# Nanobody mutations against an ariadne-1-like ubiquitin ligase

The target is a potential E3 ubiquitin-protein ligase, ariadne-1-like, from Endopterygota, and the sequence may represent just one domain.

Target sequence: SLFFIFFRYIFKKAVDILCSCRQTLMYTYVFAYYVKKNNQSVIFEDNQKDLESATECLSEYLERDITSENLADIKQKVQDKYRYCDSRRKVLLEHVHEGYEKEWWDYKE

The site is mostly helical, spanning target residues Asn39 to Cys57 and Lys81 to Lys102, with Trp104 in an adjoining loop.

Starting nanobody: EVQLQASGGGLVQAGGSLRLSCAASGSVFGIGGVAWYRQSPGKERELVAKSVYMKTSYADSVKGRFTISNDAAKNTVDLQMNSLKPEDTAVYYCNARLYYRSGGYYLSADVWGQGTQVTVSS

Backbone model:
Amino acid sequence: SLFFIFFRYIFKKAVDILCSCRQTLMYTYVFAYYVKKNNQSVIFEDNQKDLESATECLSEYLERDITSENLADIKQKVQDKYRYCDSRRKVLLEHVHEGYEKEWWDYKE
Amino acid sequence: EVQLQASGGGLVQAGGSLRLSCAASGSVFGIGGVAWYRQSPGKERELVAKSVYMKTSYADSVKGRFTISNDAAKNTVDLQMNSLKPEDTAVYYCNARLYYRSGGYYLSADVWGQGTQVTVSS
Repeated sequence: SLFFIFFRYIFKKAVDILCSCRQTLMYTYVFAYYVKKNNQSVIFEDNQKDLESATECLSEYLERDITSENLADIKQKVQDKYRYCDSRRKVLLEHVHEGYEKEWWDYKE
Repeated sequence: EVQLQASGGGLVQAGGSLRLSCAASGSVFGIGGVAWYRQSPGKERELVAKSVYMKTSYADSVKGRFTISNDAAKNTVDLQMNSLKPEDTAVYYCNARLYYRSGGYYLSADVWGQGTQVTVSS
């Protein structure tokens, strides 16, 4: 039951965050398509690519075979990765919002 | 402004282990690409380990022995060095792309940490 509880909690949390990150990436790819290139959009796209890579890494960890020997290691890596992904997801959204408020974004027609 | 601070060097016997750490400071919200270099006396600086977009690569001379990682919660980049050999003796430098806030803007910079000496005795 301890093993079962561990999987339910960690796995559900990781999947929820992975889903949120993919939704955020979809939104931000549409946003970035319409934005003219400037110093802020270059930084934004760098961070977008970083988040995409982190979500791929998280997805890979979730696909690994779990054994009694690797359980603690995978738990730590999954937790570290989904915390990273969630943090970077929030920054990406804040960048869009702040750029809207401060009129950093110029849009294509 | 933003800085990297390297630590963890020292003297160790061959076969031993050391963990180098490079900490980002300032209003850093992310670390992009990261690399560790080393320089022995009389030699050019060489790339030891690199991690960009979560993809790692290592110099052949350290592959299997060294592991690069980062800790987003602590804004650190680490190099775990195992099975150390006398030829690993060098000054080690970290380099990273840091993402930070300044003047109300989102910014990036490629920043070097100061060197940390690793000495491996036989």

Numbering is sequential along each chain, without an antibody scheme. Structures and outcomes alike are computed rather than measured, reflecting how a prediction model rates each interface. Each step is compared with the parent sequence, the best design so far.

## Step 1

What happens in CDR3 with glutamate in place of Tyr105 and alanine in place of Ser108?

The variant scores above the start and becomes the parent sequence. Tyr105 lay against target Trp104, whereas glutamate only grazes it and Gln40. Alanine meets target Ile43 as serine did. These contacts do not explain the gain.

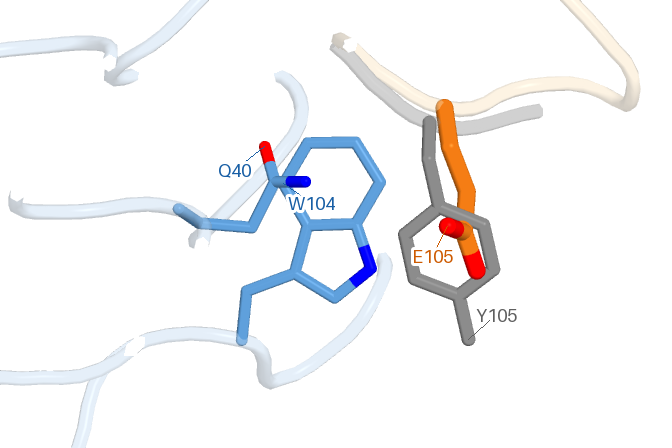
Glutamate in place of Tyr105 near target Gln40 and Trp104, with the old side chain gray, the new one orange and target residues blue. In every panel, a dashed line is a polar contact in that particular model; a bond that most other predictions lack is treated as absent in the text.

## Step 2

How does glutamine in place of Leu107, in CDR3, fare?

It scores above the parent and is kept. Leucine only brushed target Ile43, and glutamine brushes Ile43 and Asn39. Meanwhile, binder Glu105 settles against target Trp104 and binder Tyr106 against Ile43, so the benefit may come through the neighbors.

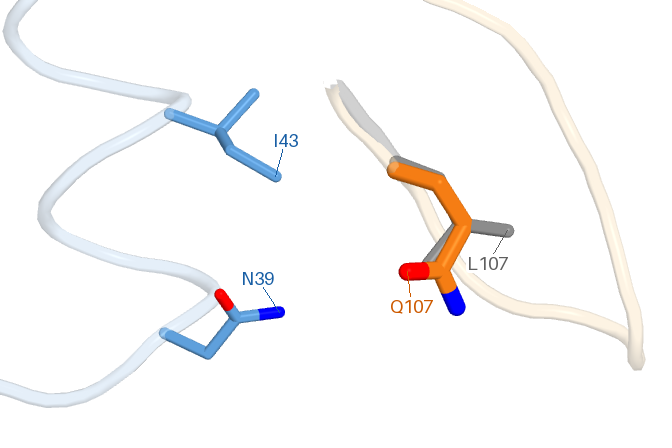
Glutamine in place of Leu107, with target Asn39 and Ile43.

## Step 3

What follows from leucine in place of Phe29 and tyrosine in place of Gly30 in CDR1, plus threonine in place of Tyr99 and leucine in place of Gln107 in CDR3?

The result scores below the parent, which stays. Tyr30 adds packing on target Asn47, Arg88 and Val91, but Leu29 scarcely reaches Val91, where phenylalanine rested. Thr99 loses tyrosine's hydrogen bond to target Asp46, binder Arg97 loses its salt bridge there, and position 107 remains peripheral. The losses around Asp46 may outweigh the new packing.

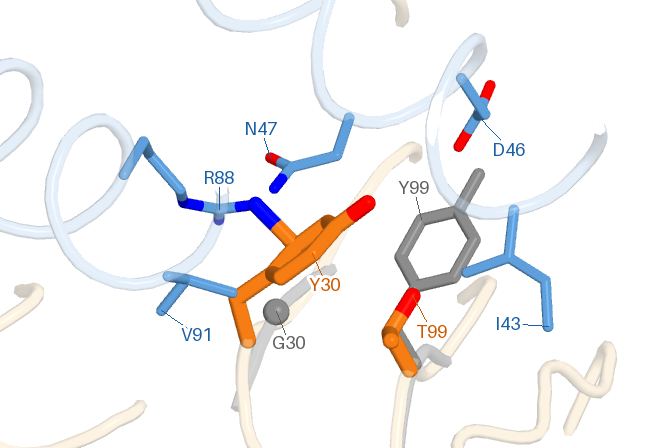
Tyrosine in place of Gly30 and threonine in place of Tyr99, with target Ile43, Asp46, Asn47, Arg88 and Val91.

## Step 4

How does the design respond to threonine in place of Val34 (CDR1), lysine in place of Val52 (CDR2), arginine in place of Tyr106 and serine in place of Ala108 (both CDR3)?

It scores above the parent, and all four mutations carry forward. Arg106 retains tyrosine's backbone hydrogen bond to target Gln40 and packing on His95 and Trp104. It gives up Ile43 but adds a backbone bond to Asn39 and a salt bridge to Glu98, a plausible source of the gain. Positions 34 and 52 make no steady target contact, and 108 still meets Ile43.

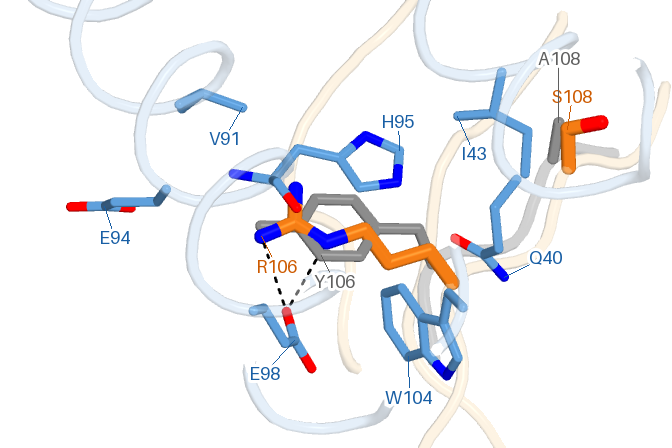
Arginine in place of Tyr106 and serine in place of Ala108, with target residues including Ile43, His95, Glu98 and Trp104.

## Step 5

What does arginine in place of Gly104, in CDR3, do?

It scores level with the parent and is not adopted. The backbone bond to target Lys102 survives, as it needs no particular side chain. New packing on Lys102 is perhaps offset by binder Glu105 leaving target Trp104.

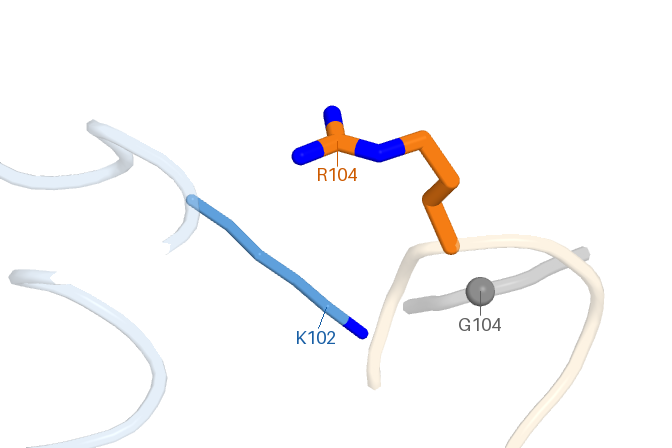
Arginine in place of Gly104, with target Lys102.

## Step 6

What about valine in place of Tyr53, in CDR2, with leucine in place of Tyr99?

This pair scores far below the parent and is dropped. Both tyrosines hydrogen-bonded to target Asp46, which neither hydrocarbon side chain can do. The pose shifts: position 53 moves from target Lys49 and Asp50 to pack on Ser53 and Ala54, displacing binder Met54, and position 99 trades Ile43 for Asn47.

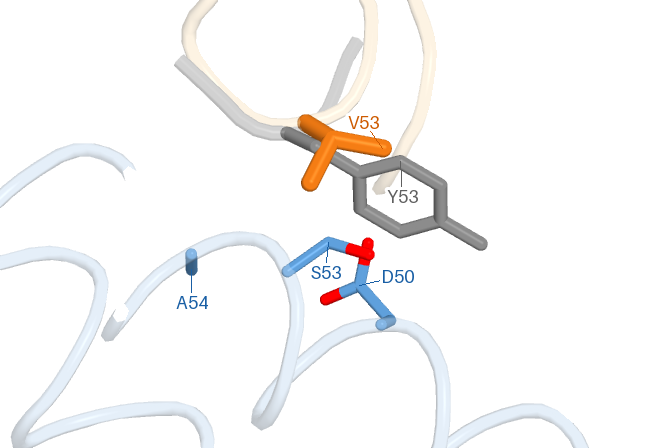
Valine in place of Tyr53, with target Asp50, Ser53 and Ala54 and the old binder laid onto the new pose.

## Step 7

Where do arginine in place of Gly30 and glutamine in place of Arg97, in CDR3, leave the design?

It scores far below the parent, so neither is kept. Gln97 loses the salt bridge to target Asp46. Arg30 bridges to Asp46 and Asp50, but sits close to the target's positive Arg88, and binder Phe29 comes off Val91. A relocated charge apparently cannot make up for these disturbances.

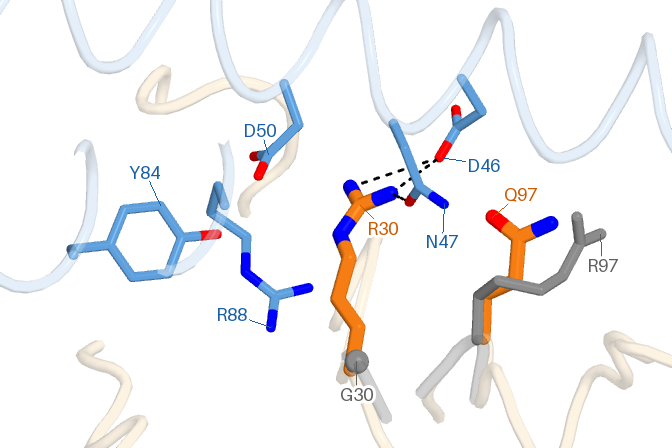
Arginine in place of Gly30 and glutamine in place of Arg97, with target Asp46, Asn47, Asp50, Tyr84 and Arg88.

## Step 8

What results from glutamate in place of Tyr53, phenylalanine in place of Tyr99, aspartate in place of Glu105 and threonine in place of Arg106?

The combination scores far below the parent and is discarded. Its pose is too uncertain to assign contacts. Chemically, it removes both hydroxyls that bonded to target Asp46 and the charge that paired with Glu98.

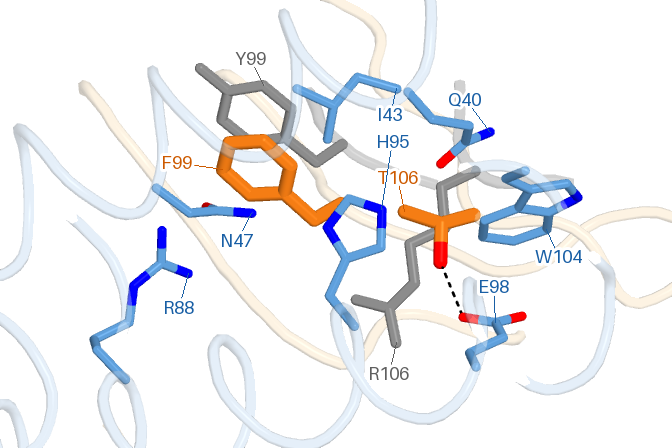
Threonine in place of Arg106 and phenylalanine in place of Tyr99, with target residues including Ile43, Asn47 and Glu98.

## Step 9

How does lysine in place of Tyr99 fare alone?

It scores below the parent, which stands. Lysine gains a salt bridge to target Asp46 and a hydrogen bond to Asn47, but abandons Ile43 and approaches the like-charged Arg88. Tyrosine probably fits better because it serves both Ile43 and Asp46 while staying neutral.

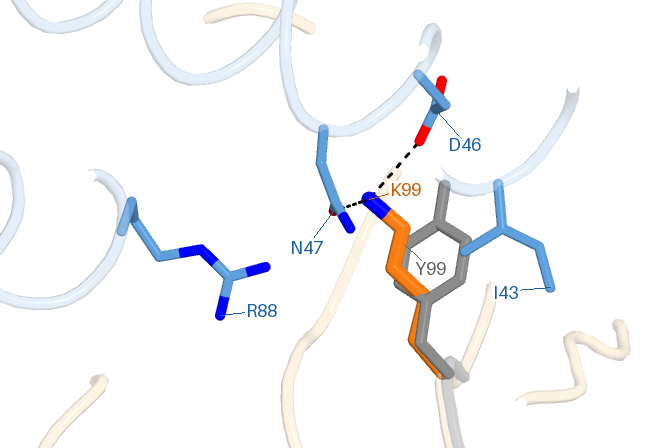
Lysine in place of Tyr99, with target Ile43, Asp46, Asn47 and Arg88.

## Step 10

What is the effect of threonine in place of Arg106 by itself?

The variant scores far below the parent and is set aside. Threonine keeps target Gln40 and Trp104 and picks up Ile43, but loses Asn39, His95 and the Glu98 salt bridge. Both length and charge seem to matter here.

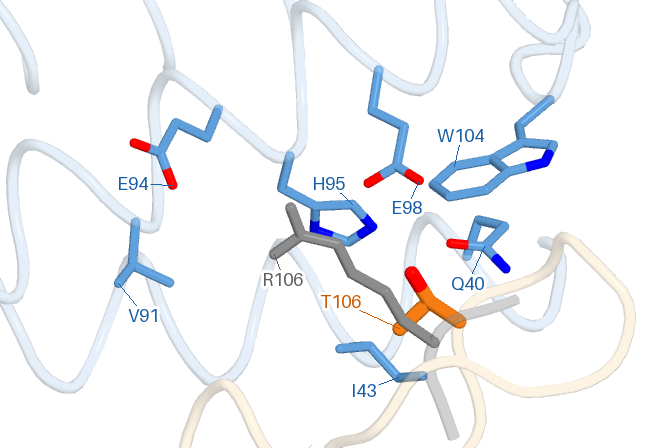
Threonine in place of Arg106, with target residues including Gln40, Ile43, His95, Glu98 and Trp104.

## Step 11

What comes of aspartate in place of Met54, in CDR2, and histidine in place of Arg106?

Together they score far below the parent and go no further. Methionine lay across target Ser53, Ala54, Cys57 and Tyr84. Aspartate bonds to the Ala54 backbone and pairs with Lys81, but retains only the Cys57 packing. Histidine, shorter than arginine and mostly neutral, loses target Asn39 and Glu98. Either mutation could be costly.

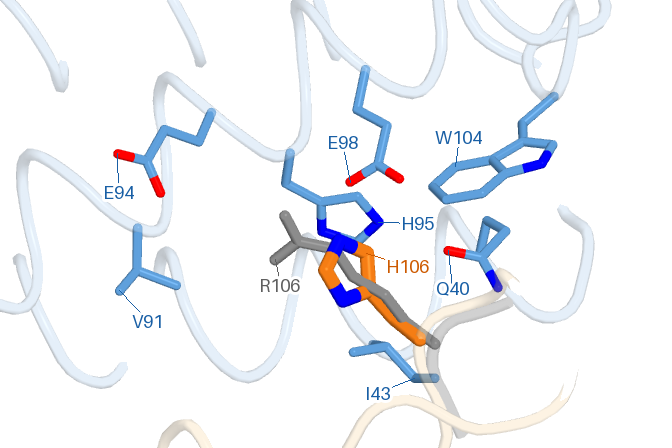
Histidine in place of Arg106, with target residues including Ile43, His95, Glu98 and Trp104.

## Step 12

What happens with arginine in place of Gly33 (CDR1), arginine in place of Tyr53, tyrosine in place of Arg106 and proline in place of Ser108?

This set scores far below the parent and is not retained. No reliable pose emerges, leaving the cause open. The side chains that bonded to target Asp46 from position 53 and Glu98 from 106 are gone, and proline may constrain CDR3.

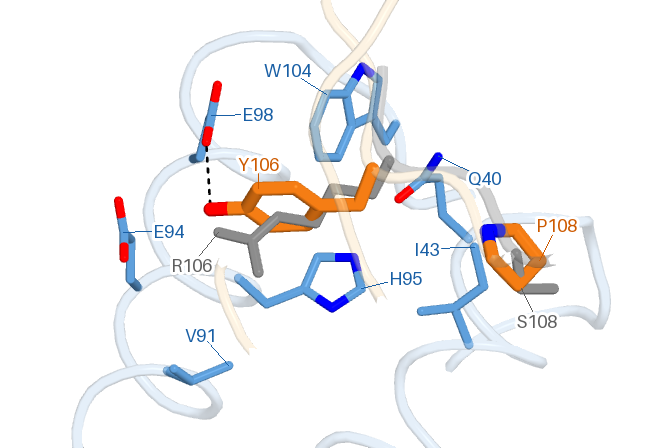
Tyrosine in place of Arg106 and proline in place of Ser108, with target residues including Ile43, Glu98 and Trp104.

## Step 13

How about tyrosine in place of Phe29, methionine in place of Tyr53, tryptophan in place of Arg97 and lysine in place of Arg106?

The design scores far below the parent, which remains. Target Asp46 loses its bonds from binder positions 53, 97 and 99. In the shifted pose, Tyr29 leaves target Arg88 and Val91, and Lys106 only skims Glu98 and Trp104. No single mutation can be blamed.

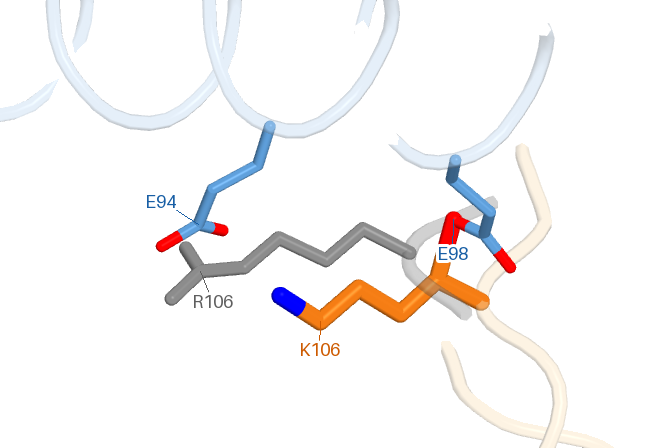
Lysine in place of Arg106, with target Glu94 and Glu98 and the old binder laid onto the new pose.

## Step 14

What does lysine in place of Arg106 do alone?

It scores on a par with the parent, so arginine stays. Also long and positive, lysine reproduces arginine's contacts, including the salt bridge to target Glu98. The drop in step 13 therefore probably involves the other mutations.

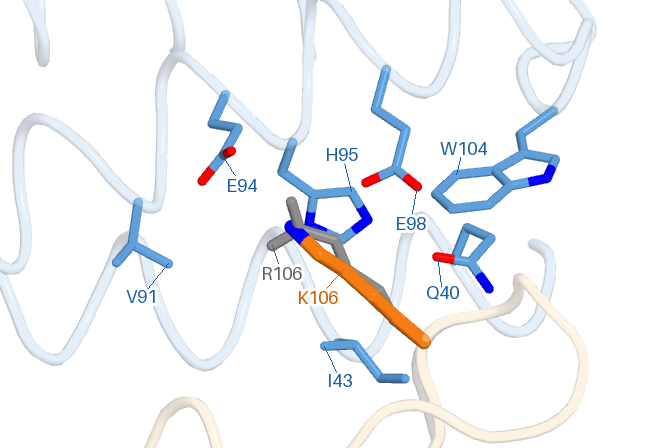
Lysine in place of Arg106, with target residues including Gln40, His95, Glu98 and Trp104.

## Step 15

And tyrosine in place of Arg106 alone?

This reversion scores below the parent and is left behind. The ring packs on target Ile43, His95 and Trp104, but the Asn39 bond and Glu98 salt bridge disappear. This supports arginine as a contributor in step 4.

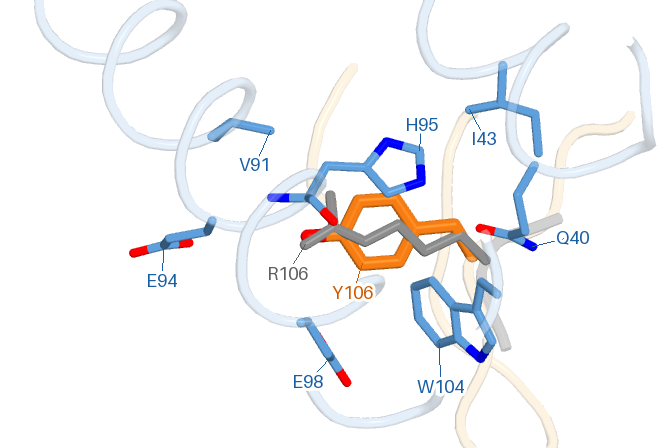
Tyrosine in place of Arg106, with target residues including Ile43, His95, Glu98 and Trp104.

## Step 16

What follows from valine in place of Gly30, tryptophan in place of Tyr99, serine in place of Gly104 and phenylalanine in place of Arg106?

The variant scores far below the parent and is not taken up. Val30 stays marginal, and Ser104 keeps the bond to target Lys102. Trp99 spreads over target Ile43, Asn47, Val91 and His95 but loses Asp46, while Phe106 forfeits the Glu98 salt bridge. Extra aromatic packing seems a poor exchange for those polar bonds.

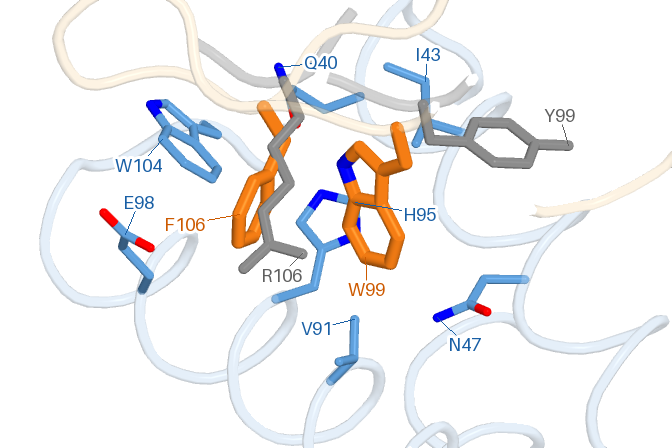
Phenylalanine in place of Arg106 and tryptophan in place of Tyr99, with target residues including Ile43, Val91, His95 and Glu98.

## What the predictions favor

The best design comes from step 4. It scores far above the start, has a confidently predicted interface, and carries the new residues Thr34, Lys52, Glu105, Gln107 and Arg106.

Final nanobody: EVQLQASGGGLVQAGGSLRLSCAASGSVFGIGGTAWYRQSPGKERELVAKSKYMKTSYADSVKGRFTISNDAAKNTVDLQMNSLKPEDTAVYYCNARLYYRSGGERQSADVWGQGTQVTVSS

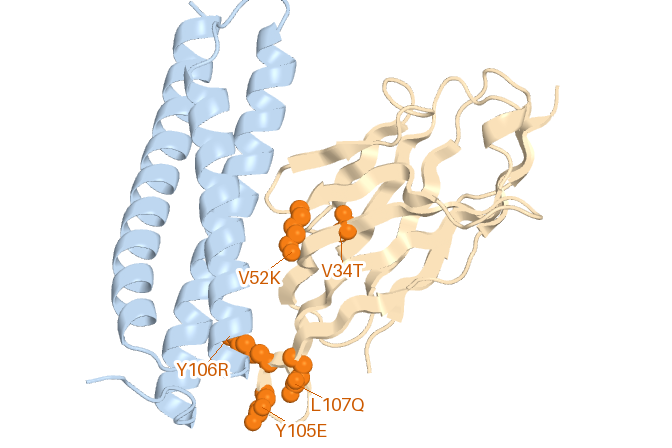
The final complex, with the target pale blue, the binder pale orange and side chains that differ from the start as orange spheres.

The clearest preference is for a long, positive side chain at binder position 106. Arginine or lysine there lies along target His95 and Trp104 and pairs with Glu98, which binder Arg101 also engages.

Around target Asp46, the predictions favor hydrogen bonds from binder Tyr53 and Tyr99 and a salt bridge from Arg97, although only position 99 is tested alone. Nonpolar packing completes the interface, with binder Phe29 on target Val91 and binder Met54 across Ala54, Cys57 and Tyr84. Binder position 104 bonds through its backbone and tolerates arginine, while polar Gln107 is preferred to leucine at the edge.

The changes to avoid are a short or neutral residue at 106, stripping target Asp46 of its partners, and placing positive charge beside target Arg88.